# Nanobody variants against an Actinomycetes heme-binding protein

The target is a heme-binding protein from Actinomycetes, possibly a single domain of it.

Target sequence: MSQLTLEHAQKLSAAACDKAREIGVAMTVAIVDAGGHLVSLTRMDGAPFVVTEIAIGKAYTAASFGMPTSDVAERFADRVQFTTAIQVATQGRFMLSKGGLPIVADGRTIGGIAASGGTGEQDVTVVQAALT

Starting nanobody (VHH), numbered sequentially along the chain: QVQLQESGGGLVQPGGSLRLSCAASGSSGRLILVGWYRQDPGKGRELVALIFPGGGAAYAGSVKGRFTISRDNAKNTVYLEMSSLKPEDTAVYYCNAMYNIGGDKLEEFWGQGTQVTVSS

In silico complex, binder last:
Amino acid sequence: MSQLTLEHAQKLSAAACDKAREIGVAMTVAIVDAGGHLVSLTRMDGAPFVVTEIAIGKAYTAASFGMPTSDVAERFADRVQFTTAIQVATQGRFMLSKGGLPIVADGRTIGGIAASGGTGEQDVTVVQAALT
Amino acid sequence: QVQLQESGGGLVQPGGSLRLSCAASGSSGRLILVGWYRQDPGKGRELVALIFPGGGAAYAGSVKGRFTISRDNAKNTVYLEMSSLKPEDTAVYYCNAMYNIGGDKLEEFWGQGTQVTVSS
Repeated sequence: MSQLTLEHAQKLSAAACDKAREIGVAMTVAIVDAGGHLVSLTRMDGAPFVVTEIAIGKAYTAASFGMPTSDVAERFADRVQFTTAIQVATQGRFMLSKGGLPIVADGRTIGGIAASGGTGEQDVTVVQAALT
Repeated sequence: QVQLQESGGGLVQPGGSLRLSCAASGSSGRLILVGWYRQDPGKGRELVALIFPGGGAAYAGSVKGRFTISRDNAKNTVYLEMSSLKPEDTAVYYCNAMYNIGGDKLEEFWGQGTQVTVSS
């Protein structure tokens, strides 16, 4: 059964940071395991401090639902009572902005990865490059 | 395919207590969360409580402090402990479970409901 290892997370984070440098945006990259626990957090020099918690939350959200954070946002856009309850149940770790993607192995979600620091499109580009 | 069976409803006096159970059978991917909803006649279903497999829970304001949601992983069963029941809690209570069934596909499953009646 595949599990997310630290070595795997470090490779993904390095690839995400390489892509962020290529597109010229300083980002924070967060990776959580299938249980939502932080495995790796990399803040590039110059990345705004506020995006650290955002990156962690997006990674958590993608891992929890097994889907991109943009898709979670779209799926539940009209269920405000539900998404508010999730915010409470997760103690504020539920983040719906673009840039969180599930890490999948053998058809199963083994974690989540997210980047924050650019536009939503830039954040997605960075993490998608790491997963490809 | 997941099937959900609620039990534990009934008639109770104001101030009384009930324990609802939601037993899941079958399999349909990875469980994301379980919730309890309730419905008055002629109205939509409203969220009462939800719980993640790891134990994080939330409650509607109208039941906070009186209801407790919990999960027994070994029995694949979620409970709603209801105390200090009021006539306003009278409703059909539904269990809902949300699964990721592969890729980015989510599926919700509902039980058939259990009646709770709080009558003075």

All structures and binding changes described here are computed predictions, not measurements.

## M98->L

Predicted binding of the target improves after M98->L. In CDR3 of the binder, methionine rests against the target's helical residues F76 and F82, whereas leucine only grazes these rings and target F65. The contacts do not explain the gain, although a less flexible hydrophobic side chain may be easier to settle among aromatic residues. This variant becomes the current lead.

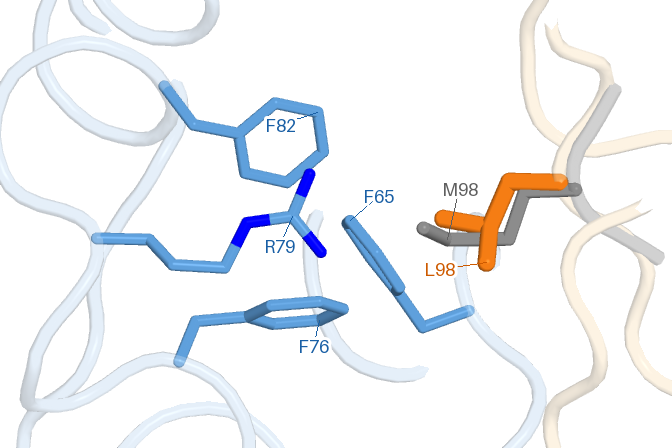
M98->L with target F65, F76, R79 and F82, showing the old side chain in gray, the new one in orange and target residues in blue. Throughout, dashed lines are the polar contacts of just the one model drawn; the text follows the consensus of the predictions, so the two can differ.

## G103->L

Following G103->L, the binder is expected to hold the target about as tightly as the current lead does. This CDR3 glycine brushes the target's loop residue G66, and leucine finds no lasting partner, so the added hydrophobic surface seems to go unused. G103 is kept.

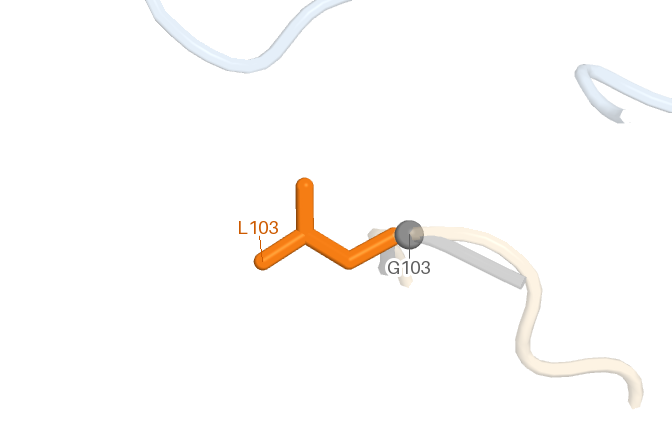
G103->L, with no target residue near enough to be drawn.

## L33->F

Modelled binding after L33->F is far worse than that of the current lead. The CDR1 leucine lies against target F82 and I86, and with phenylalanine the binder can no longer be placed reliably. The rigid ring is probably too large for the space beside these helical residues. L33 stays.

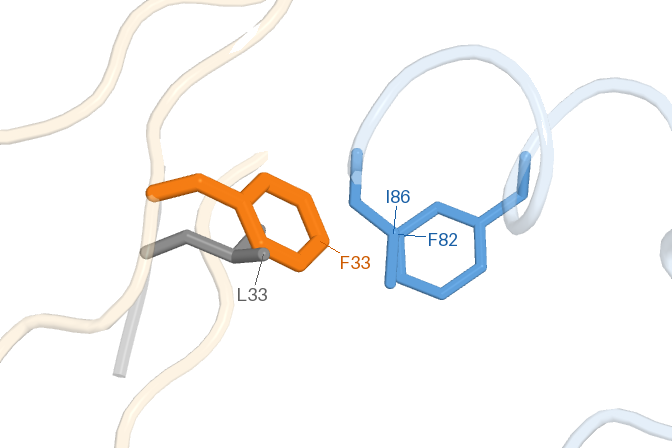
L33->F with target F82 and I86.

## G56->V

Consider G56->V, which is predicted to worsen binding sharply. The CDR2 glycine makes only glancing contact with target A89, and the valine variant has no dependable binding geometry. A β-branched side chain may crowd the target helix or disfavor a backbone shape that glycine adopts easily. The replacement is dropped.

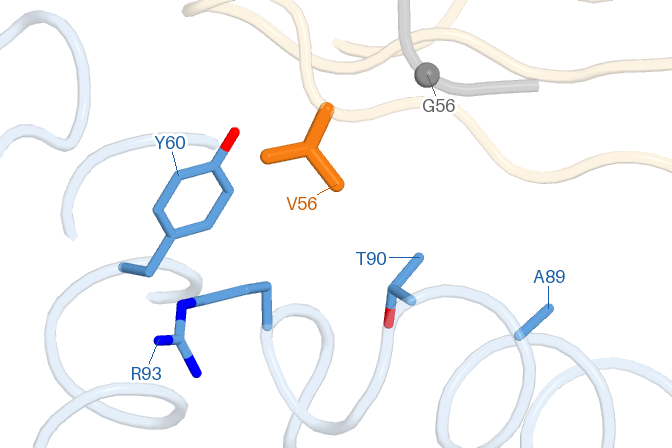
G56->V with target Y60, A89, T90 and R93.

## D104->Y

D104->Y pushes predicted binding upward. The CDR3 aspartate sits close to the like charge of target D71, while tyrosine lies against target M67, P68 and P102. Binder E108 also gains a salt bridge to target R75. The benefit plausibly combines relief of repulsion with a broad ring covering methionine and proline surfaces. The current lead now carries L98 and Y104.

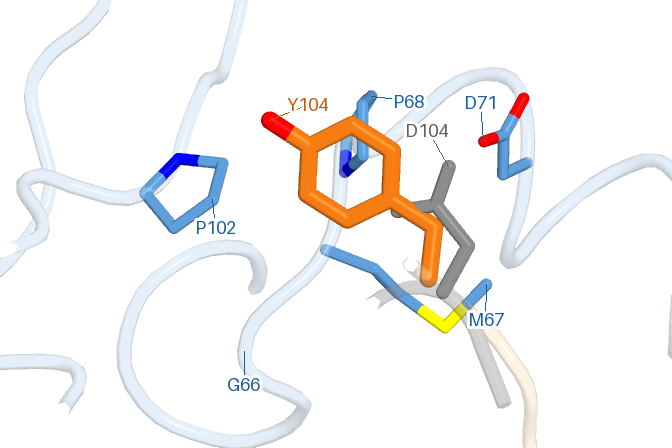
D104->Y with target G66, M67, P68, D71 and P102.

## Y104->V

Computed binding deteriorates severely after Y104->V. Tyrosine spans target M67, P68 and P102, but with valine no trustworthy complex emerges. Valine is also uncharged, so merely removing the original acid is apparently insufficient. It may lack the reach of the ring, or its branching may suit this loop poorly. Y104 is retained.

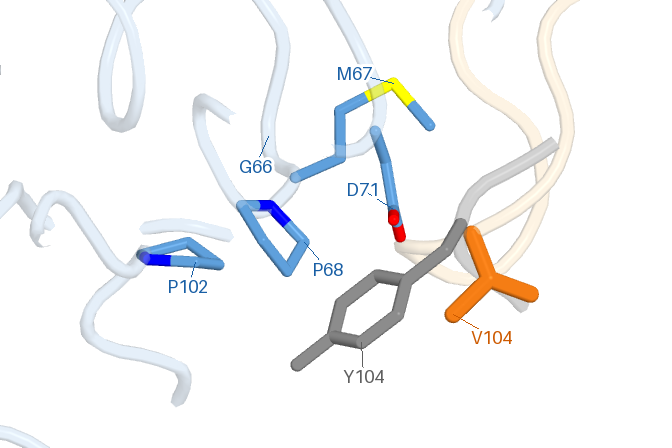
Y104->V with target G66, M67, P68, D71 and P102.

## L33->Y

Following L33->Y, the binder is predicted to bind much less tightly. Tyrosine meets target F82 and I86 just as leucine does, but the surrounding interface changes. Binder L50 shifts from target A85 to I86, binder L98 loses its packing against target F76, and binder E108 loses its salt bridge to target R75. Together with the phenylalanine result, this suggests that a ring at position 33 displaces its neighbors. The current lead is unchanged.

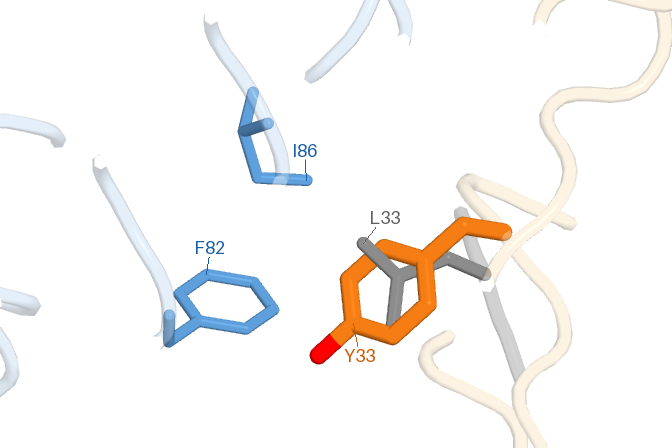
L33->Y with target F82 and I86.

## E108->S

Expected binding after E108->S falls far below that of the current lead. The CDR3 glutamate forms salt bridges with target R75 and R79, and the serine variant leaves the binder's placement uncertain. A short, neutral side chain cannot offset these positive charges, which suggests that an acid here helps anchor the loop. E108 is kept.

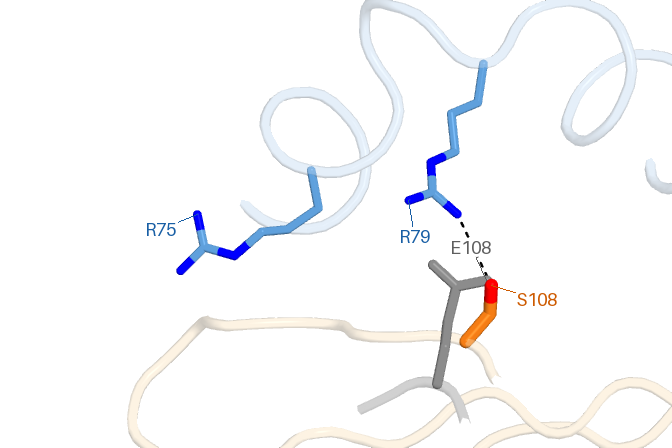
E108->S with target R75 and R79.

## L50->Y, F52->Y and Y104->V

Consider L50->Y, F52->Y and Y104->V together, which greatly worsen predicted binding. In the current lead, CDR2 residue L50 contacts target F82 and A85, its neighbor F52 contacts target I86, A89 and T90, and Y104 covers target M67, P68 and P102. The variant yields no credible arrangement of the two chains. Y104->V is highly damaging alone, so the effect of either new tyrosine remains unknown. None of the replacements is adopted.

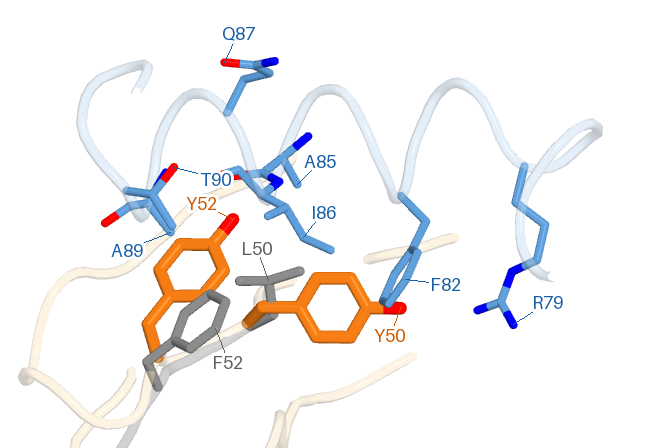
F52->Y and L50->Y, laid onto the earlier design's pose, with target residues including F82, A85, I86, A89 and T90.

## A57->P

A57->P moves modelled binding downward. At this CDR2 position, both alanine and proline only skim target V88 and A89, so the contacts do not account for the loss. Proline restricts the backbone and lacks an amide hydrogen, which may disturb the local shape of CDR2. A57 stays.

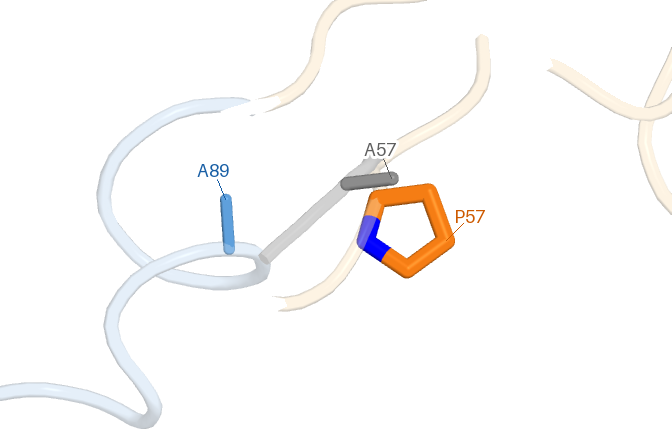
A57->P with target A89.

## N100->L

Predicted binding deteriorates markedly after N100->L. The CDR3 asparagine hydrogen-bonds to the backbone of target F65 and G66, where a helix gives way to a loop. With leucine, the complex is no longer modelled with any certainty. Leucine is similar in size but cannot make these bonds, so the polar amide is probably what matters. N100 is retained.

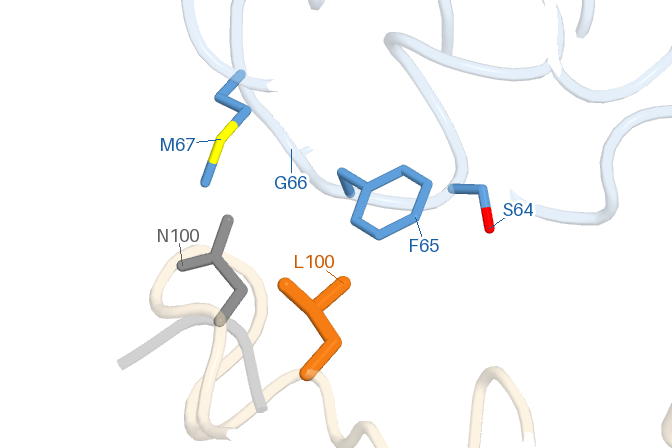
N100->L with target S64, F65, G66 and M67.

## F52->L

Following F52->L, the binder is expected to bind more tightly. Phenylalanine in CDR2 contacts target I86, A89 and T90, while leucine keeps A89 and T90 and gives up I86. Since the gain comes with less contact, the smaller side chain may let the binder sit more comfortably against this helix. L52 joins L98 and Y104 in the current lead.

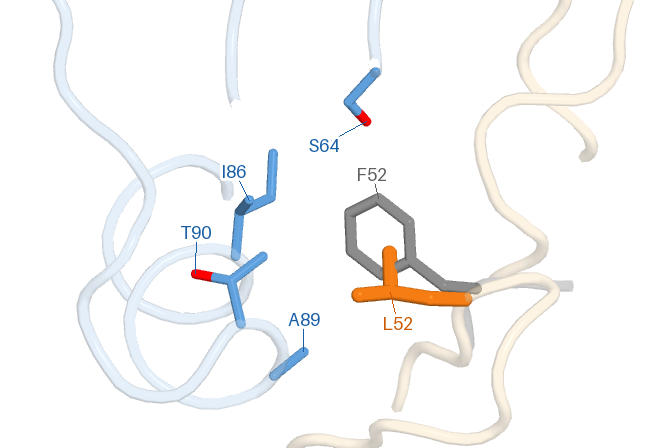
F52->L with target S64, I86, A89 and T90.

## L33->V, A57->N and E108->D

Computed binding after L33->V, A57->N and E108->D is better than that of the current lead. V33 preserves the contacts with target F82 and I86, and N57, like alanine, only brushes target V88 and A89. E108 pairs with target R79 in the preceding model, whereas D108 pairs with R75. Binder L50 also gains contact with target I86.

A smaller residue at 33 may let CDR2 approach the helix, while aspartate preserves the charge at 108, but no single replacement can be credited. The whole set is carried into the current lead.

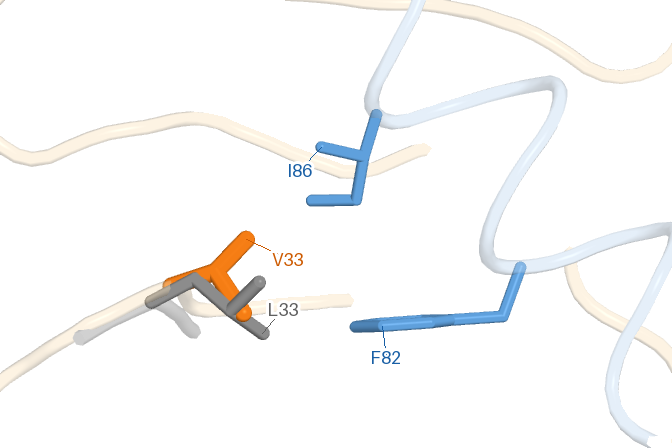
L33->V with target F82 and I86.

## L52->F

Consider the reversion L52->F, which is predicted to weaken binding greatly. Phenylalanine keeps target A89 and T90 and regains I86, and framework residue L47 of the binder picks up target Q81. However, binder V33 loses I86, and binder R30 loses its packing against target S64. The ring appears to compete with CDR1 for room, consistent with the earlier preference for leucine. L52 is kept.

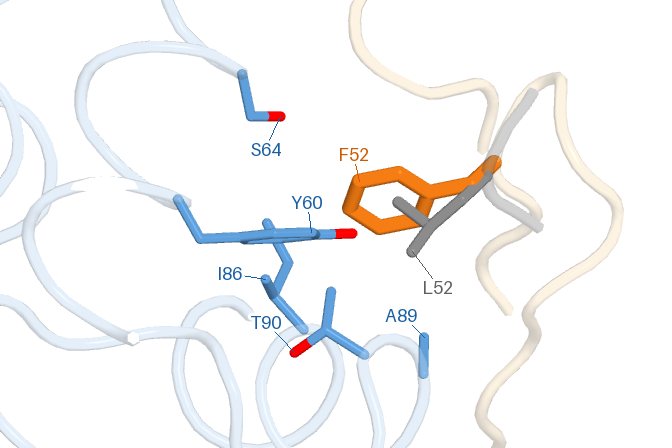
L52->F with target Y60, S64, I86, A89 and T90.

## L98->N

L98->N drives expected binding steeply downward. In the current lead, leucine rests against target F76, which asparagine scarcely reaches. Binder L106 gains contact with target F65, but binder R30 loses its hydrogen bond to the backbone of target A34. A polar amide is probably a poor match for aromatic surroundings that accommodate methionine and leucine. L98 stays.

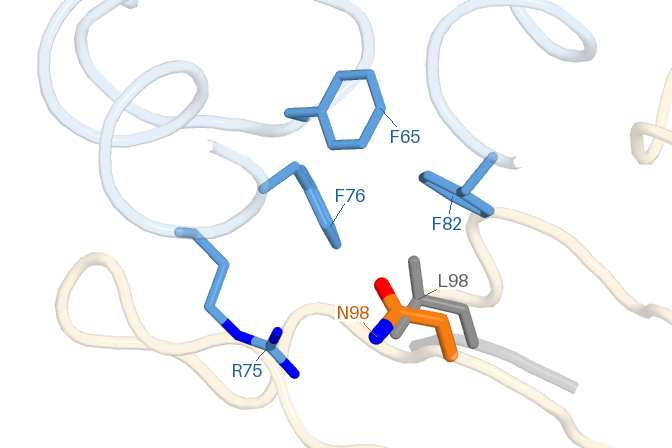
L98->N with target F65, R75, F76 and F82.

## N57->D

Predicted binding remains comparable after N57->D. Both side chains lie at the fringe of the interface, in slight contact with target V88 and A89. The added negative charge seems to matter little at so peripheral a position. The current lead keeps N57.

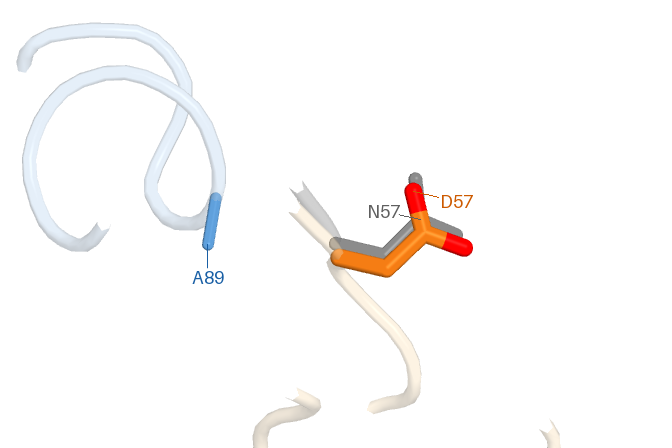
N57->D with target A89.

## V33->L, G56->L and Y104->G

Following V33->L, G56->L and Y104->G, the binder is predicted to hold the target far less tightly. L33 still meets target F82 and I86, and L56 makes fuller contact with target A89 than glycine does. G104 merely grazes target M67, leaving P68 and P102 uncovered. Elsewhere, binder L50 loses target I86, and binder L52 loses target A89 and T90.

Removal of the tyrosine ring and displacement of CDR2 are both plausible causes, and this variant cannot separate them. The replacements are discarded.

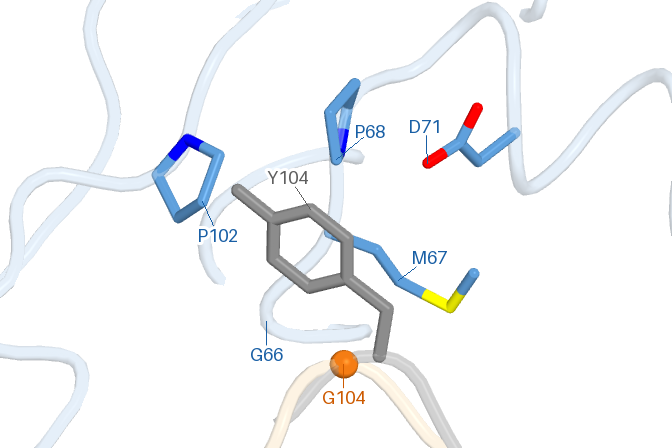
Y104->G with target G66, M67, P68, D71 and P102.

## The final design

The best design overall carries L33->V, F52->L, A57->N, M98->L, D104->Y and E108->D. Its predicted binding is far better than that of the starting nanobody, and its interface is modelled with confidence.

Final sequence: QVQLQESGGGLVQPGGSLRLSCAASGSSGRLIVVGWYRQDPGKGRELVALILPGGGNAYAGSVKGRFTISRDNAKNTVYLEMSSLKPEDTAVYYCNALYNIGGYKLEDFWGQGTQVTVSS

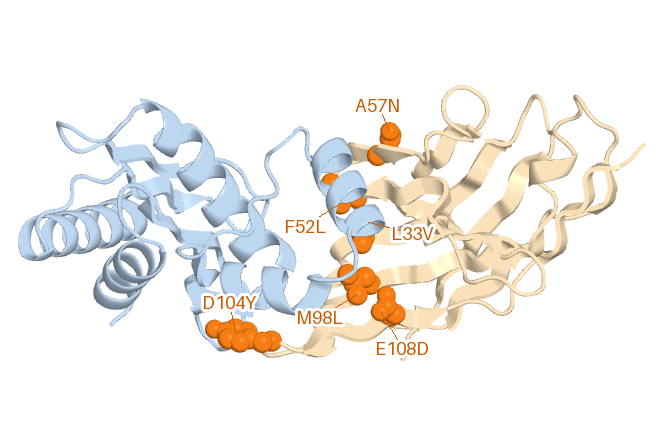
The whole final complex, with the target in pale blue, the binder in pale orange and side chains that differ from the start as orange spheres.

## What this target wants from a binder

Along the target's helical surface from F82 to T90, the predictions favor compact aliphatic side chains. Binder V33 meets F82 and I86, L50 meets F82, A85 and I86, L52 meets A89 and T90, and A58 meets A85 and V88. Aromatic rings at 33 or 52 are disfavored even when they keep or add contacts, so fit appears to count for more than size.

In CDR3, the predictions favor leucine at 98 against target F76 and tyrosine at 104 across target M67, P68 and P102. Binder L106 adds contact with target M67 and F76, and I32 in CDR1 covers target F65, although neither is varied here.

The favored polar contacts are asparagine at 100, bonded to the backbone of target F65, and an acid at 108 beside target R75 and R79. Binder R30 hydrogen-bonds to the backbone of target A34 and A63, and framework Y37 to target R79, with both positions untested.

Besides rings at 33 and 52, the models argue against valine at 56, proline at 57, asparagine at 98, leucine at 100, valine or aspartate at 104, and serine at 108. Leucine at 103 and an exchange of asparagine for aspartate at 57 are tolerated but bring no predicted benefit.